Designing a minibinder for ATP-dependent 6-phosphofructokinase

The surface this binder covers on ATP-dependent 6-phosphofructokinase is an exposed strand flanked by helices and loops, with hydrophobic side chains lying among charged ones. The binder has 65 residues and meets it with three strands and a helix. Every structure and every effect on binding described here comes from computation, not measurement.

Target sequence: MKKIAVITPGGDAPGMNPAVRAVVREGLIRGHEVYGVYHGYRGLIDGNIERFNLRSVSGIINRGGTMLGTRRCPDMKTKEGQGRALANLAGHGIEGLVVIGGDGSMQGGAVLSRAGIKVIGIPASIDNDIFGTDETIGFDTAVNTSVEAIDKIRDTAASHDRIFIVEVMGREHGFLALSVGIAAGAEFILAPEAPLTVASLSAELNTERYCNKTSVIIVFAEGAGNPFTLAEQLRASVPVEIRVSSLGYIQRGGSPSARSRILACRFGAHAVELLSENRTNEVVVLQGDAVTSIPIETCVNGVKQLDDKLYKLAGRLSQ

Starting binder: MSRYLSIAEIEKKDIPDTDMKHVKVLIFIEDDNGELNLSTKEFTFPSSLSEEEVHEELNERLRSQ

This is the structural model for those sequences.
């Protein structure tokens, strides 16, 4: 395999830049020509492809987002768009593609793989909801940023008994909420996988255990419902002031943590190794302490389960 | 200089003899050093707006700055 490219098609996650850097540098070290594709599948269709050298990725290891950019591309779902993407890859003689992103990015890569391009995926997402990997690039960074925000909330609200419902991201899953809740010492964690009734939550909040606390943090996964609706329902039976905070963009931004940078470096180097071995249609994954790979179809078709033991531990420690 | 990120806390108080409320909002910002900090802003809204509607309006106004 002589020529490879790297693309970040989906939404931003901290650590995409260190992953791009790792792919480019490992690819050049192994003797590949390495290309960057700007603006995801849109740029691939439009031919926005540049040959990189070592200096092309200089100074980006600590930068949030991706130097390649991201962009939605409905045209990639069409035969015409796919044909243009393939023509641009063929026109440059590009044989291998590293796709950095979530499920949607992997699905786009699978389309190109069926047409003969060798494709390796790298999972990057703040949601940590990609099947087959214990961790996605950007998850640890999002956890750290969210915990910092919650720590600041506790510092400013400590003068009176208050309940904070803090909404975090995670799409339809509670992975981010669980890790944030444990690390921030939240009194409650509301995840779509482990729902609590308003009645049971109200009953707990009215016990002596929680009535005497200066603040109570409820970490609320966005997939668990509407946090303002929960606040209204609790106010009917809980006499303490209830506030809603949505962390929003904080969770997607910022410089990647050391853990996210190291994971990105390991995933990037392994993806290039697999391409150098002419392997295709795989996603690099973390399983325990090992970096390995699984088929793209296993990744996109699987459903990752919430860690039940960790969820139960969070409940035991929040007393 | 600093960049708006999100809403940390809203306090509201109805303005007597009006249909308006005063809203004191604590916001997360990214300061000039790229670090997470808090700042206070004050607004006036119709009392008829729900808490969720106030959040939505604040995000629209603060993101446009």
């Amino acid at each position: 395999m002589k020529k490879i490219a790297v693309i970040t098609p989906g939404g931003d996650a901290p650590g995409m830049n260190p992953a791009v850097r790792a792919v480019v540098r490992e690819g050049l070290i192994r003797g590949h020509e390495v290309y960057g594709v700007y603006h995801g599948y849109r740029g691939l269709i439009d031919g926005n492809i540049e040959r990189f050298n070592l200096r092309s990725v200089s100074g980006i290891i600590n930068r949030g987002g991706t130097m390649l950019g991201t962009r939605r591309c409905p045209d990639m779902k069409t035969k015409e768009g796919q044909g243009r993407a393939l023509a641009n890859l063929a026109g440059h003689g590009i044989e291998g593609l590293v796709v950095i992103g979530g499920d949607g990015s992997m699905q786009g890569g699978a389309v190109l793989s069926r047409a003969g391009i060798k494709v390796i995926g790298i999972p990057a997402s703040i949601d940590n909801d990609i099947f087959g990997t214990d961790e996605t690039i950007g998850f640890d960074t999002a956890v750290n940023t969210s915990v910092e925000a919650i720590d600041k909330i506790r510092d400013t609200a400590a003068s009176h008994d208050r309940i904070f419902i803090v909404e975090v991201m995670g799409r339809e899953h509670g992975f981010l909420a669980l890790s944030v809740g444990i690390a921030a010492g939240a009194e409650f964690i509301l995840a779509p996988e482990a729902p609590l009734t308003v009645a049971s939550l109200s009953a707990e909040l009215n016990t002596e255990r929680y009535c005497n606390k200066t603040s109570v943090i409820i970490v609320f996964a966005e997939g668990a419902g509407n946090p303002f609706t929960l606040a209204e329902q609790l106010r009917a039976s809980v006499p303490v002031e209830i506030r809603v905070s949505s962390l929003g963009y904080i969770q997607r931004g910022g410089s990647p943590s050391a853990r996210s940078r190291i994971l990105a470096c390991r995933f990037g180097a392994h993806a290039v190794e697999l391409l150098s071995e002419n392997r295709t249609n795989e996603v690099v994954v973390l399983q325990g302490d090992a970096v390995t790979s699984i088929p793209i179809e296993t990744c996109v078709n699987g459903v990752k389960q919430l860690d039940d033991k960790l969820y139960k531990l969070a409940g035991r420690l929040s007393q | 200089m600093s960049r708006y990120l999100s809403i940390a806390e809203i306090e509201k108080k109805d303005i007597p003899d009006t249909d308006m409320k005063h809203v004191k909002v604590l916001i997360f910002i990214e300061d000039d050093n790229g670090e997470l900090n808090l700042s206070t802003k004050e607004f006036t809204f119709p009392s008829s707006l729900s808490e969720e509607e106030v959040h939505e309006e604040l995000n629209e106004r603060l993101r446009s700055q």

Each round mutates the best design so far and is compared with it. All mutations are in the binder.

Round 1. What do Ser6→Ala, Leu36→Met, Ser39→Arg and Glu52→Gln do to the starting design?

Result: Predicted affinity increases, and all four are kept. Ala6 gives up serine's hydrogen bond to the backbone of target Leu247 but packs against both that residue and target Ile250, which may suit this hydrophobic spot. Met36 and Gln52 preserve their predecessors' contacts, Arg39 makes no lasting contact, and binder Ala8 loses a backbone hydrogen bond to target Ser245. No single mutation can be credited.

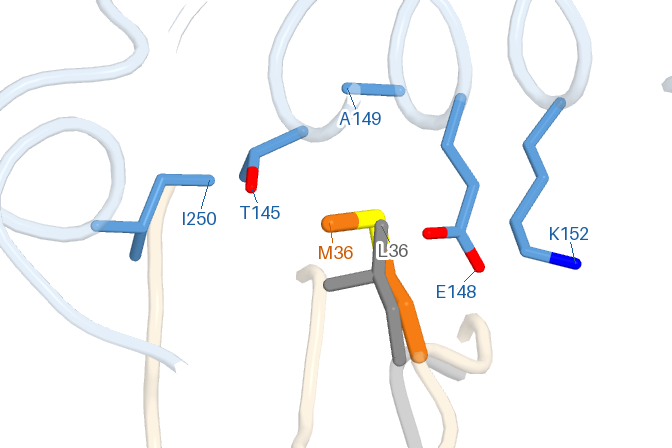
Leu36→Met, with the old side chain gray, the new one orange, and target Thr145, Glu148, Ala149, Lys152 and Ile250 blue. In every panel, a dashed line is a polar contact in that particular model; the discussion ignores those that don't recur across predictions.

Round 2. How does the design fare with Glu9→Ile and Met36→Gln?

Result: It falls far behind in the prediction and is dropped. Glu9 had salt bridges to target Arg162 and Arg243, and Met36 lay against target Glu148, Ala149 and Lys152. The variant cannot be placed reliably, so its contacts are unknown; polar glutamine may be a poor substitute for methionine's packing.

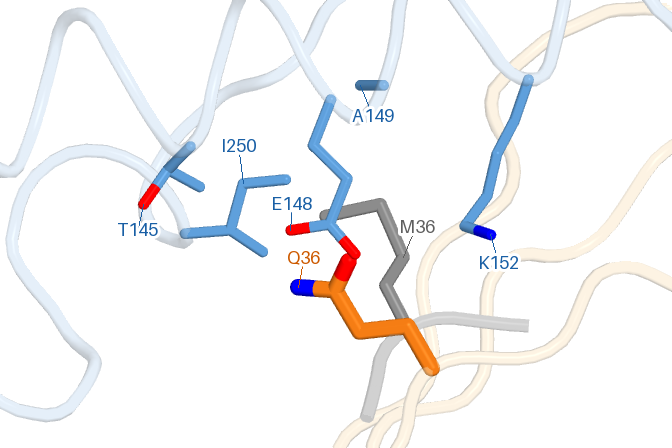
Met36→Gln, overlaid on the earlier pose, near target Glu148, Ala149 and Lys152.

Round 3. What follows from Glu11→Asp and Leu38→Val?

Result: The modelled interface deteriorates, so neither stays. Asp11 forms salt bridges with target Arg162 and Arg243, which Glu11 only grazed, but sits near the like charge of target Glu241. Val38 still meets target Lys152. Binder Glu9 loses its bridge to target Arg243 and its packing with Phe164, and binder Met36 its backbone hydrogen bond to Lys152. These costs may outweigh the contacts gained.

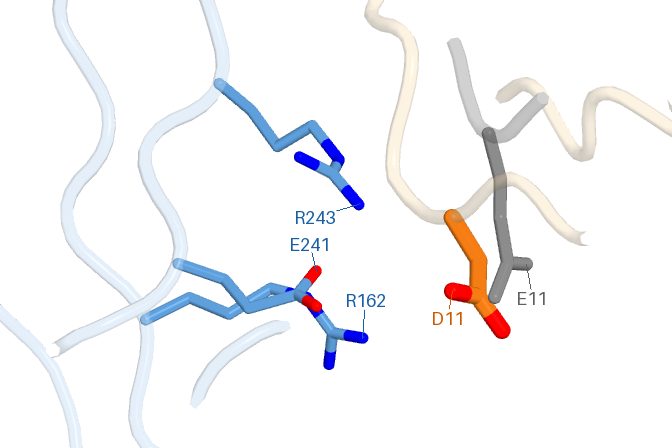
Glu11→Asp beside target Arg162, Glu241 and Arg243.

Round 4. What is the effect of Leu38→Trp with His55→Asn?

Result: Predicted affinity decreases sharply, and the pair is discarded. Leu38 rested on target Lys152 and His55 on target Phe228, but no dependable binding pose emerges for the variant. Tryptophan may be too bulky, or asparagine may offer too little surface to the aromatic ring.

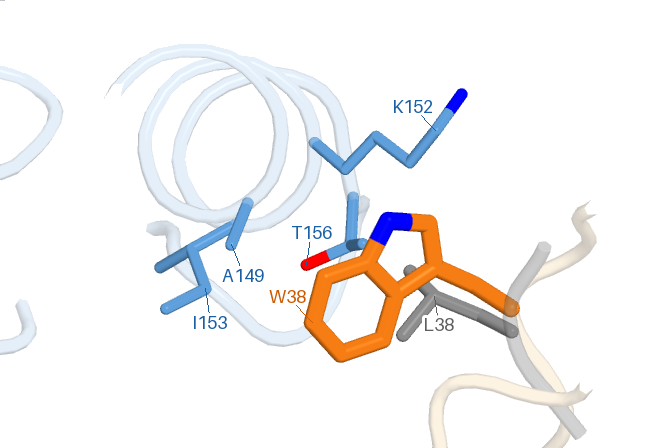
Leu38→Trp, overlaid on the earlier pose, near target Lys152, Ile153 and Thr156.

Round 5. What does Phe45→Val do alone?

Result: It outperforms the best design so far in silico and is adopted. Neither side chain at this third-strand position touches the target consistently, so the contacts do not explain the gain. An effect on the binder's own fold is possible.

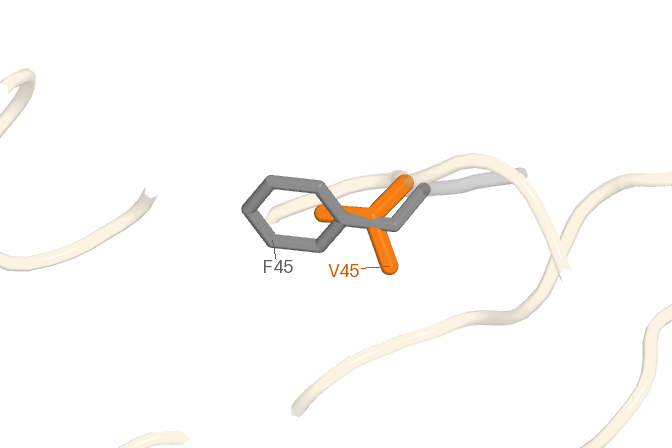
Phe45→Val, with no target residue near enough to draw.

Round 6. How do Glu30→Arg and Leu38→Ile affect the prediction?

Result: Predicted affinity is essentially unchanged, and neither is retained. Arg30, on the second strand, makes a salt bridge with target Glu148 where glutamate had no steady partner. Ile38 covers target Lys152 and Thr156 as leucine did. An added salt bridge does not guarantee a better design.

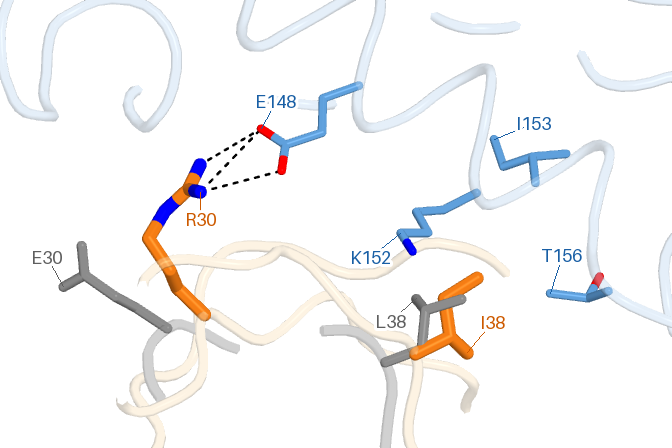
Leu38→Ile and Glu30→Arg with target Glu148, Lys152, Ile153 and Thr156.

Round 7. What happens with Glu9→Gln and Met36→Phe?

Result: The pair is expected to reduce affinity greatly and is set aside. Neutral Gln9 loses the salt bridges to target Arg162 and Arg243 and only brushes the surface. Phe36 keeps methionine's contacts and adds target Ile250, although a rigid ring may fit less easily than a flexible chain. Either mutation could be responsible.

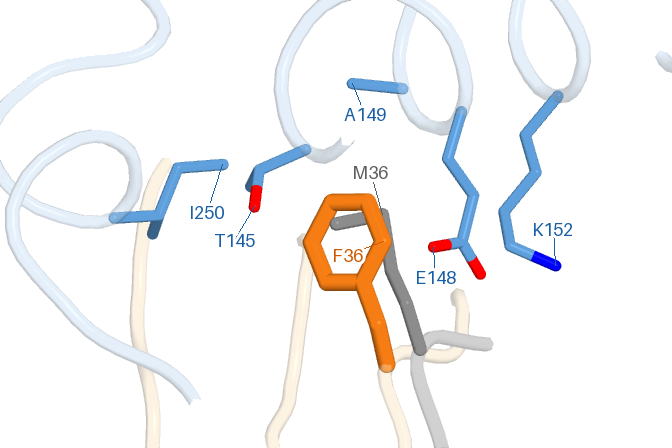
Met36→Phe among target Glu148, Ala149, Lys152 and Ile250.

Round 8. Where do Ala6→Gly, Ile7→Val, Glu9→Asp and Leu26→Gln leave the design?

Result: It underperforms in silico and is not kept. Gly6 loses alanine's packing against target Leu247 and Ile250, and may loosen the first strand. Asp9 bridges to target Arg243 but no longer to Arg162. Val7 adds a backbone hydrogen bond with target Ser246, while Gln26, like leucine, hardly reaches target Thr156.

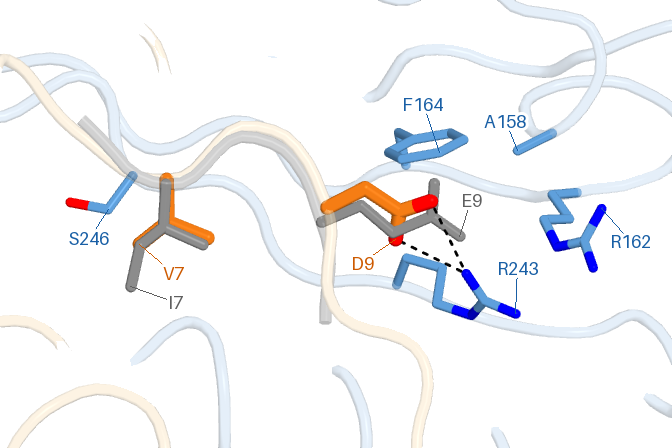
Glu9→Asp and Ile7→Val with target Arg162, Phe164, Arg243 and Ser246.

Round 9. What comes of Ile10→Leu and Glu53→Gln?

Result: The modelled interface deteriorates severely, and both are dropped. The variant has no trustworthy placement on the target. Ile10 only skimmed target Arg243 and Glu53 had no regular partner there, so the old contacts leave this loss unexplained.

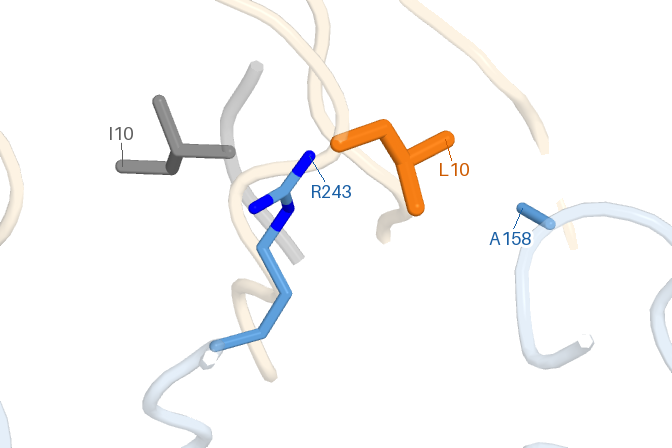
Ile10→Leu, overlaid on the earlier pose, near target Ala158 and Arg243.

Round 10. How does the design respond to Glu9→Ser and Glu30→Arg?

Result: It comes out ahead in the prediction, and both carry forward. Ser9 gives up glutamate's salt bridges yet still lies against target Arg243, so those bridges appear dispensable. Arg30 again pairs with target Glu148, and binder Phe28 gains packing with target Leu247. Both gains also appeared in round 6, which hints at a role for serine or the combination without isolating it.

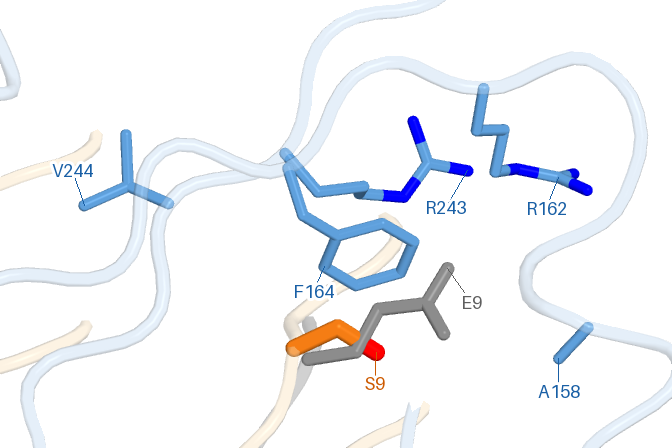
Glu9→Ser beside target Arg162, Phe164 and Arg243.

Round 11. What do Tyr4→Arg and Glu51→Lys bring?

Result: Predicted affinity decreases steeply, so neither is kept. Glu51, on the binder's helix, packed against target Phe228 and formed a salt bridge with target Arg235. Lysine loses both and puts a positive charge beside that arginine, a plausible source of repulsion. Position 4 trades a faint contact with target Tyr249 for one with Ile250, and binder Arg30 loses its salt bridge.

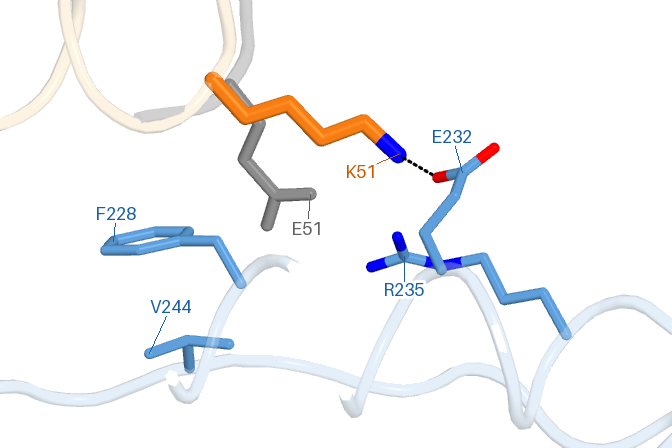
Glu51→Lys near target Phe228, Glu232 and Arg235.

Round 12. What is predicted for Leu5→Tyr, Met36→Ile, Leu38→Lys and Glu51→Asp?

Result: This set underperforms heavily in silico and is rejected. No reliable pose is found. All four original residues touched the target, including Leu5 at target Ile250. Lys38 might be repelled by target Lys152, where leucine used to pack, but the causes cannot be separated.

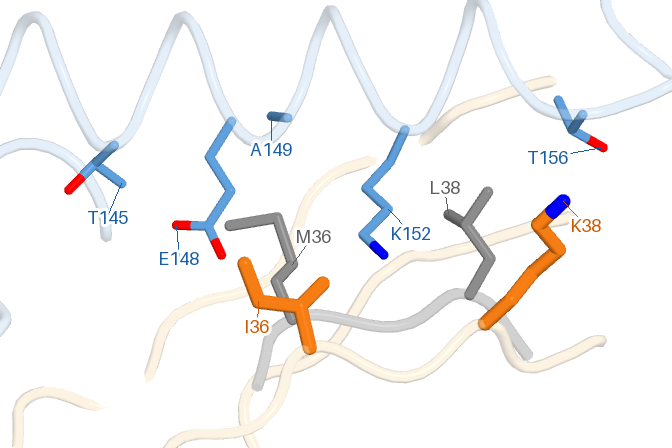
Met36→Ile and Leu38→Lys, overlaid on the earlier pose, near target Glu148, Ala149, Lys152 and Thr156.

Round 13. What does Ile7→Thr do by itself?

Result: It is expected to reduce affinity substantially, and Ile7 stays. The backbone hydrogen bond to target Ser245 survives, and the contact lost is elsewhere, between binder Arg63 and target Tyr249. That explains little of so large a drop; isoleucine's hydrophobic bulk may help hold the strand in place.

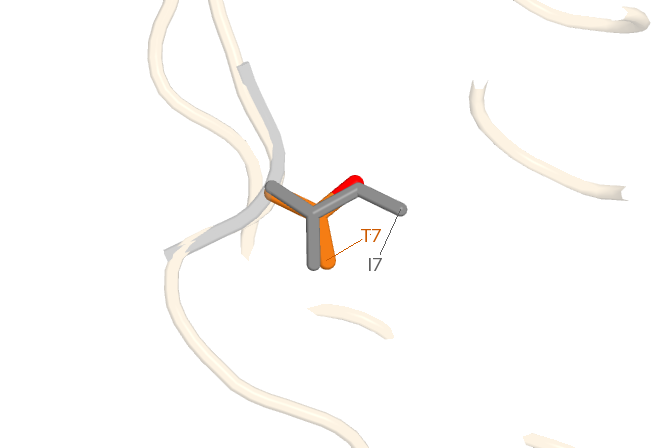
Ile7→Thr, with no target residue near enough to draw.

Round 14. How do Val54→Ala and His55→Tyr compare with the best design so far?

Result: The modelled interface improves, and both are adopted. Tyr55 keeps histidine's contact with target Phe228, adds packing against target Ser246, and hydrogen-bonds to the backbone of Ser246 instead of Val244. The longer aromatic side chain may span this site better, although Ala54, which like valine stays off the target, could contribute. Binder Ala8 loses a backbone hydrogen bond to target Ser245 that had reappeared since round 1.

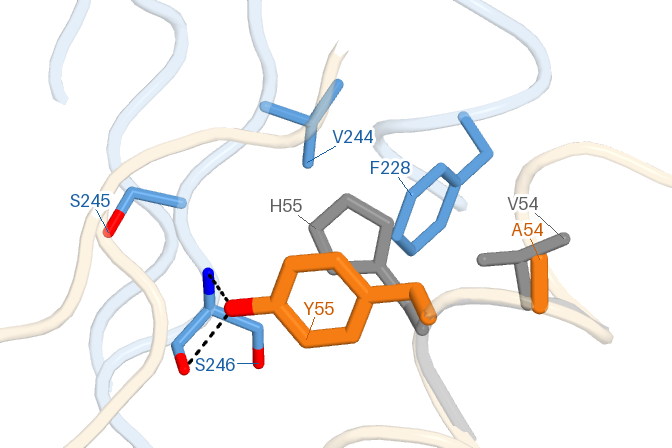
His55→Tyr and Val54→Ala with target Phe228, Val244, Ser245 and Ser246.

Round 15. What follows from pairing Ile10→Leu with Leu38→Ile?

Result: The variant draws level in the prediction and is not taken forward. Position 10 still just grazes target Arg243, and position 38 still covers target Lys152 and Thr156. Leu10 is tolerated here, so the loss in round 9 may reflect Gln53 or the earlier sequence context.

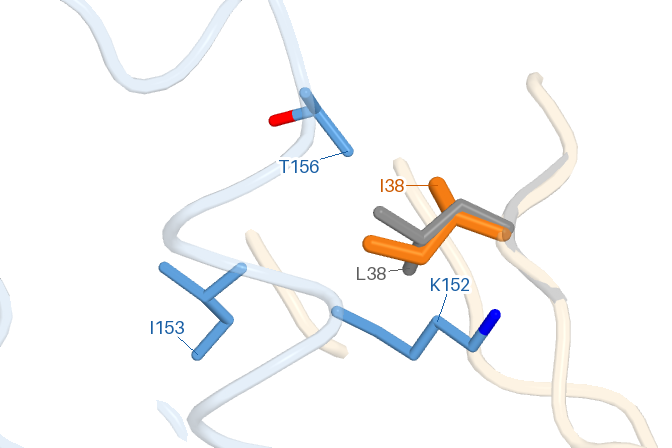
Leu38→Ile against target Lys152, Ile153 and Thr156.

Round 16. What is the outcome of Ala6→Leu and Glu51→Asn?

Result: Predicted affinity decreases markedly, and both are discarded. Leu6 reaches target Ile250 as well as Leu247, but binder Phe28 loses its contact with the latter, perhaps through crowding. Short, neutral Asn51 forfeits the salt bridge to target Arg235 and most of the contact with target Phe228.

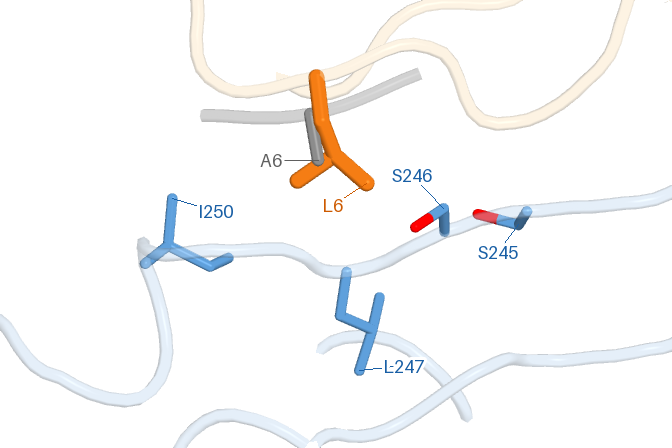
Ala6→Leu near target Ser245, Ser246, Leu247 and Ile250.

Round 17. What happens with Tyr4→Ser, Arg30→Gly, Glu51→Asp and Gln52→His?

Result: The design comes out far behind in the prediction and is dropped. Gly30 loses the salt bridge to target Glu148, and His52 the hydrogen bond to target Asn226. Asp51 still pairs with target Arg235 but lies near the like charge of target Glu232. Ser4 now meets target Ile250, which binder Leu5 leaves. Several costs may add up.

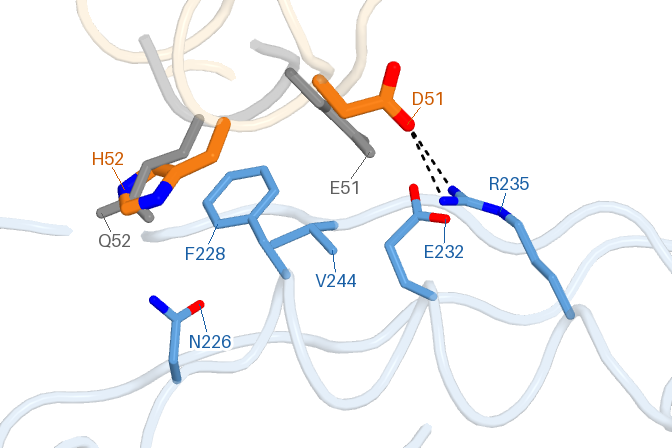
Glu51→Asp and Gln52→His with target Asn226, Phe228, Glu232 and Arg235.

The best design overall is that of round 14, which far outperforms the start in silico and has a confidently predicted interface. It carries Ser6→Ala, Glu9→Ser, Glu30→Arg, Leu36→Met, Ser39→Arg, Phe45→Val, Glu52→Gln, Val54→Ala and His55→Tyr.

Final binder: MSRYLAIASIEKKDIPDTDMKHVKVLIFIRDDNGEMNLRTKEFTVPSSLSEQEAYEELNERLRSQ

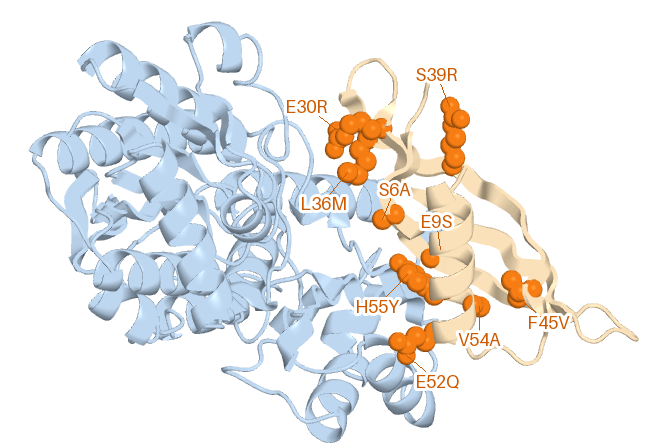
The final complex, with the target pale blue, the binder pale orange and side chains that differ from the start as orange spheres.

Against this target, the predictions favor a first strand whose backbone bonds to target Ser245 through a hydrophobic Ile7, with binder Leu5 and Ala6 covering target Ile250 and Leu247. A small serine suffices at position 9. Over the target's 148 to 156 stretch, they favor nonpolar binder side chains: Phe28, Met36, and leucine or isoleucine at 38, with Arg30 accepted opposite target Glu148. On the binder's helix, they favor Glu51, Gln52 and Tyr55, which surround target Phe228 while making polar contacts with target Arg235, Asn226 and Ser246, respectively.

The clearest thing to avoid is threonine at 7, which was tested alone. The predictions also disfavor designs that replace Glu51, or that carry glycine or leucine at 6, glutamine, phenylalanine or isoleucine at 36, or valine, tryptophan or lysine at 38, though these always came with other mutations. Positions off the interface deserve attention too, as the predicted gain from valine at 45 shows.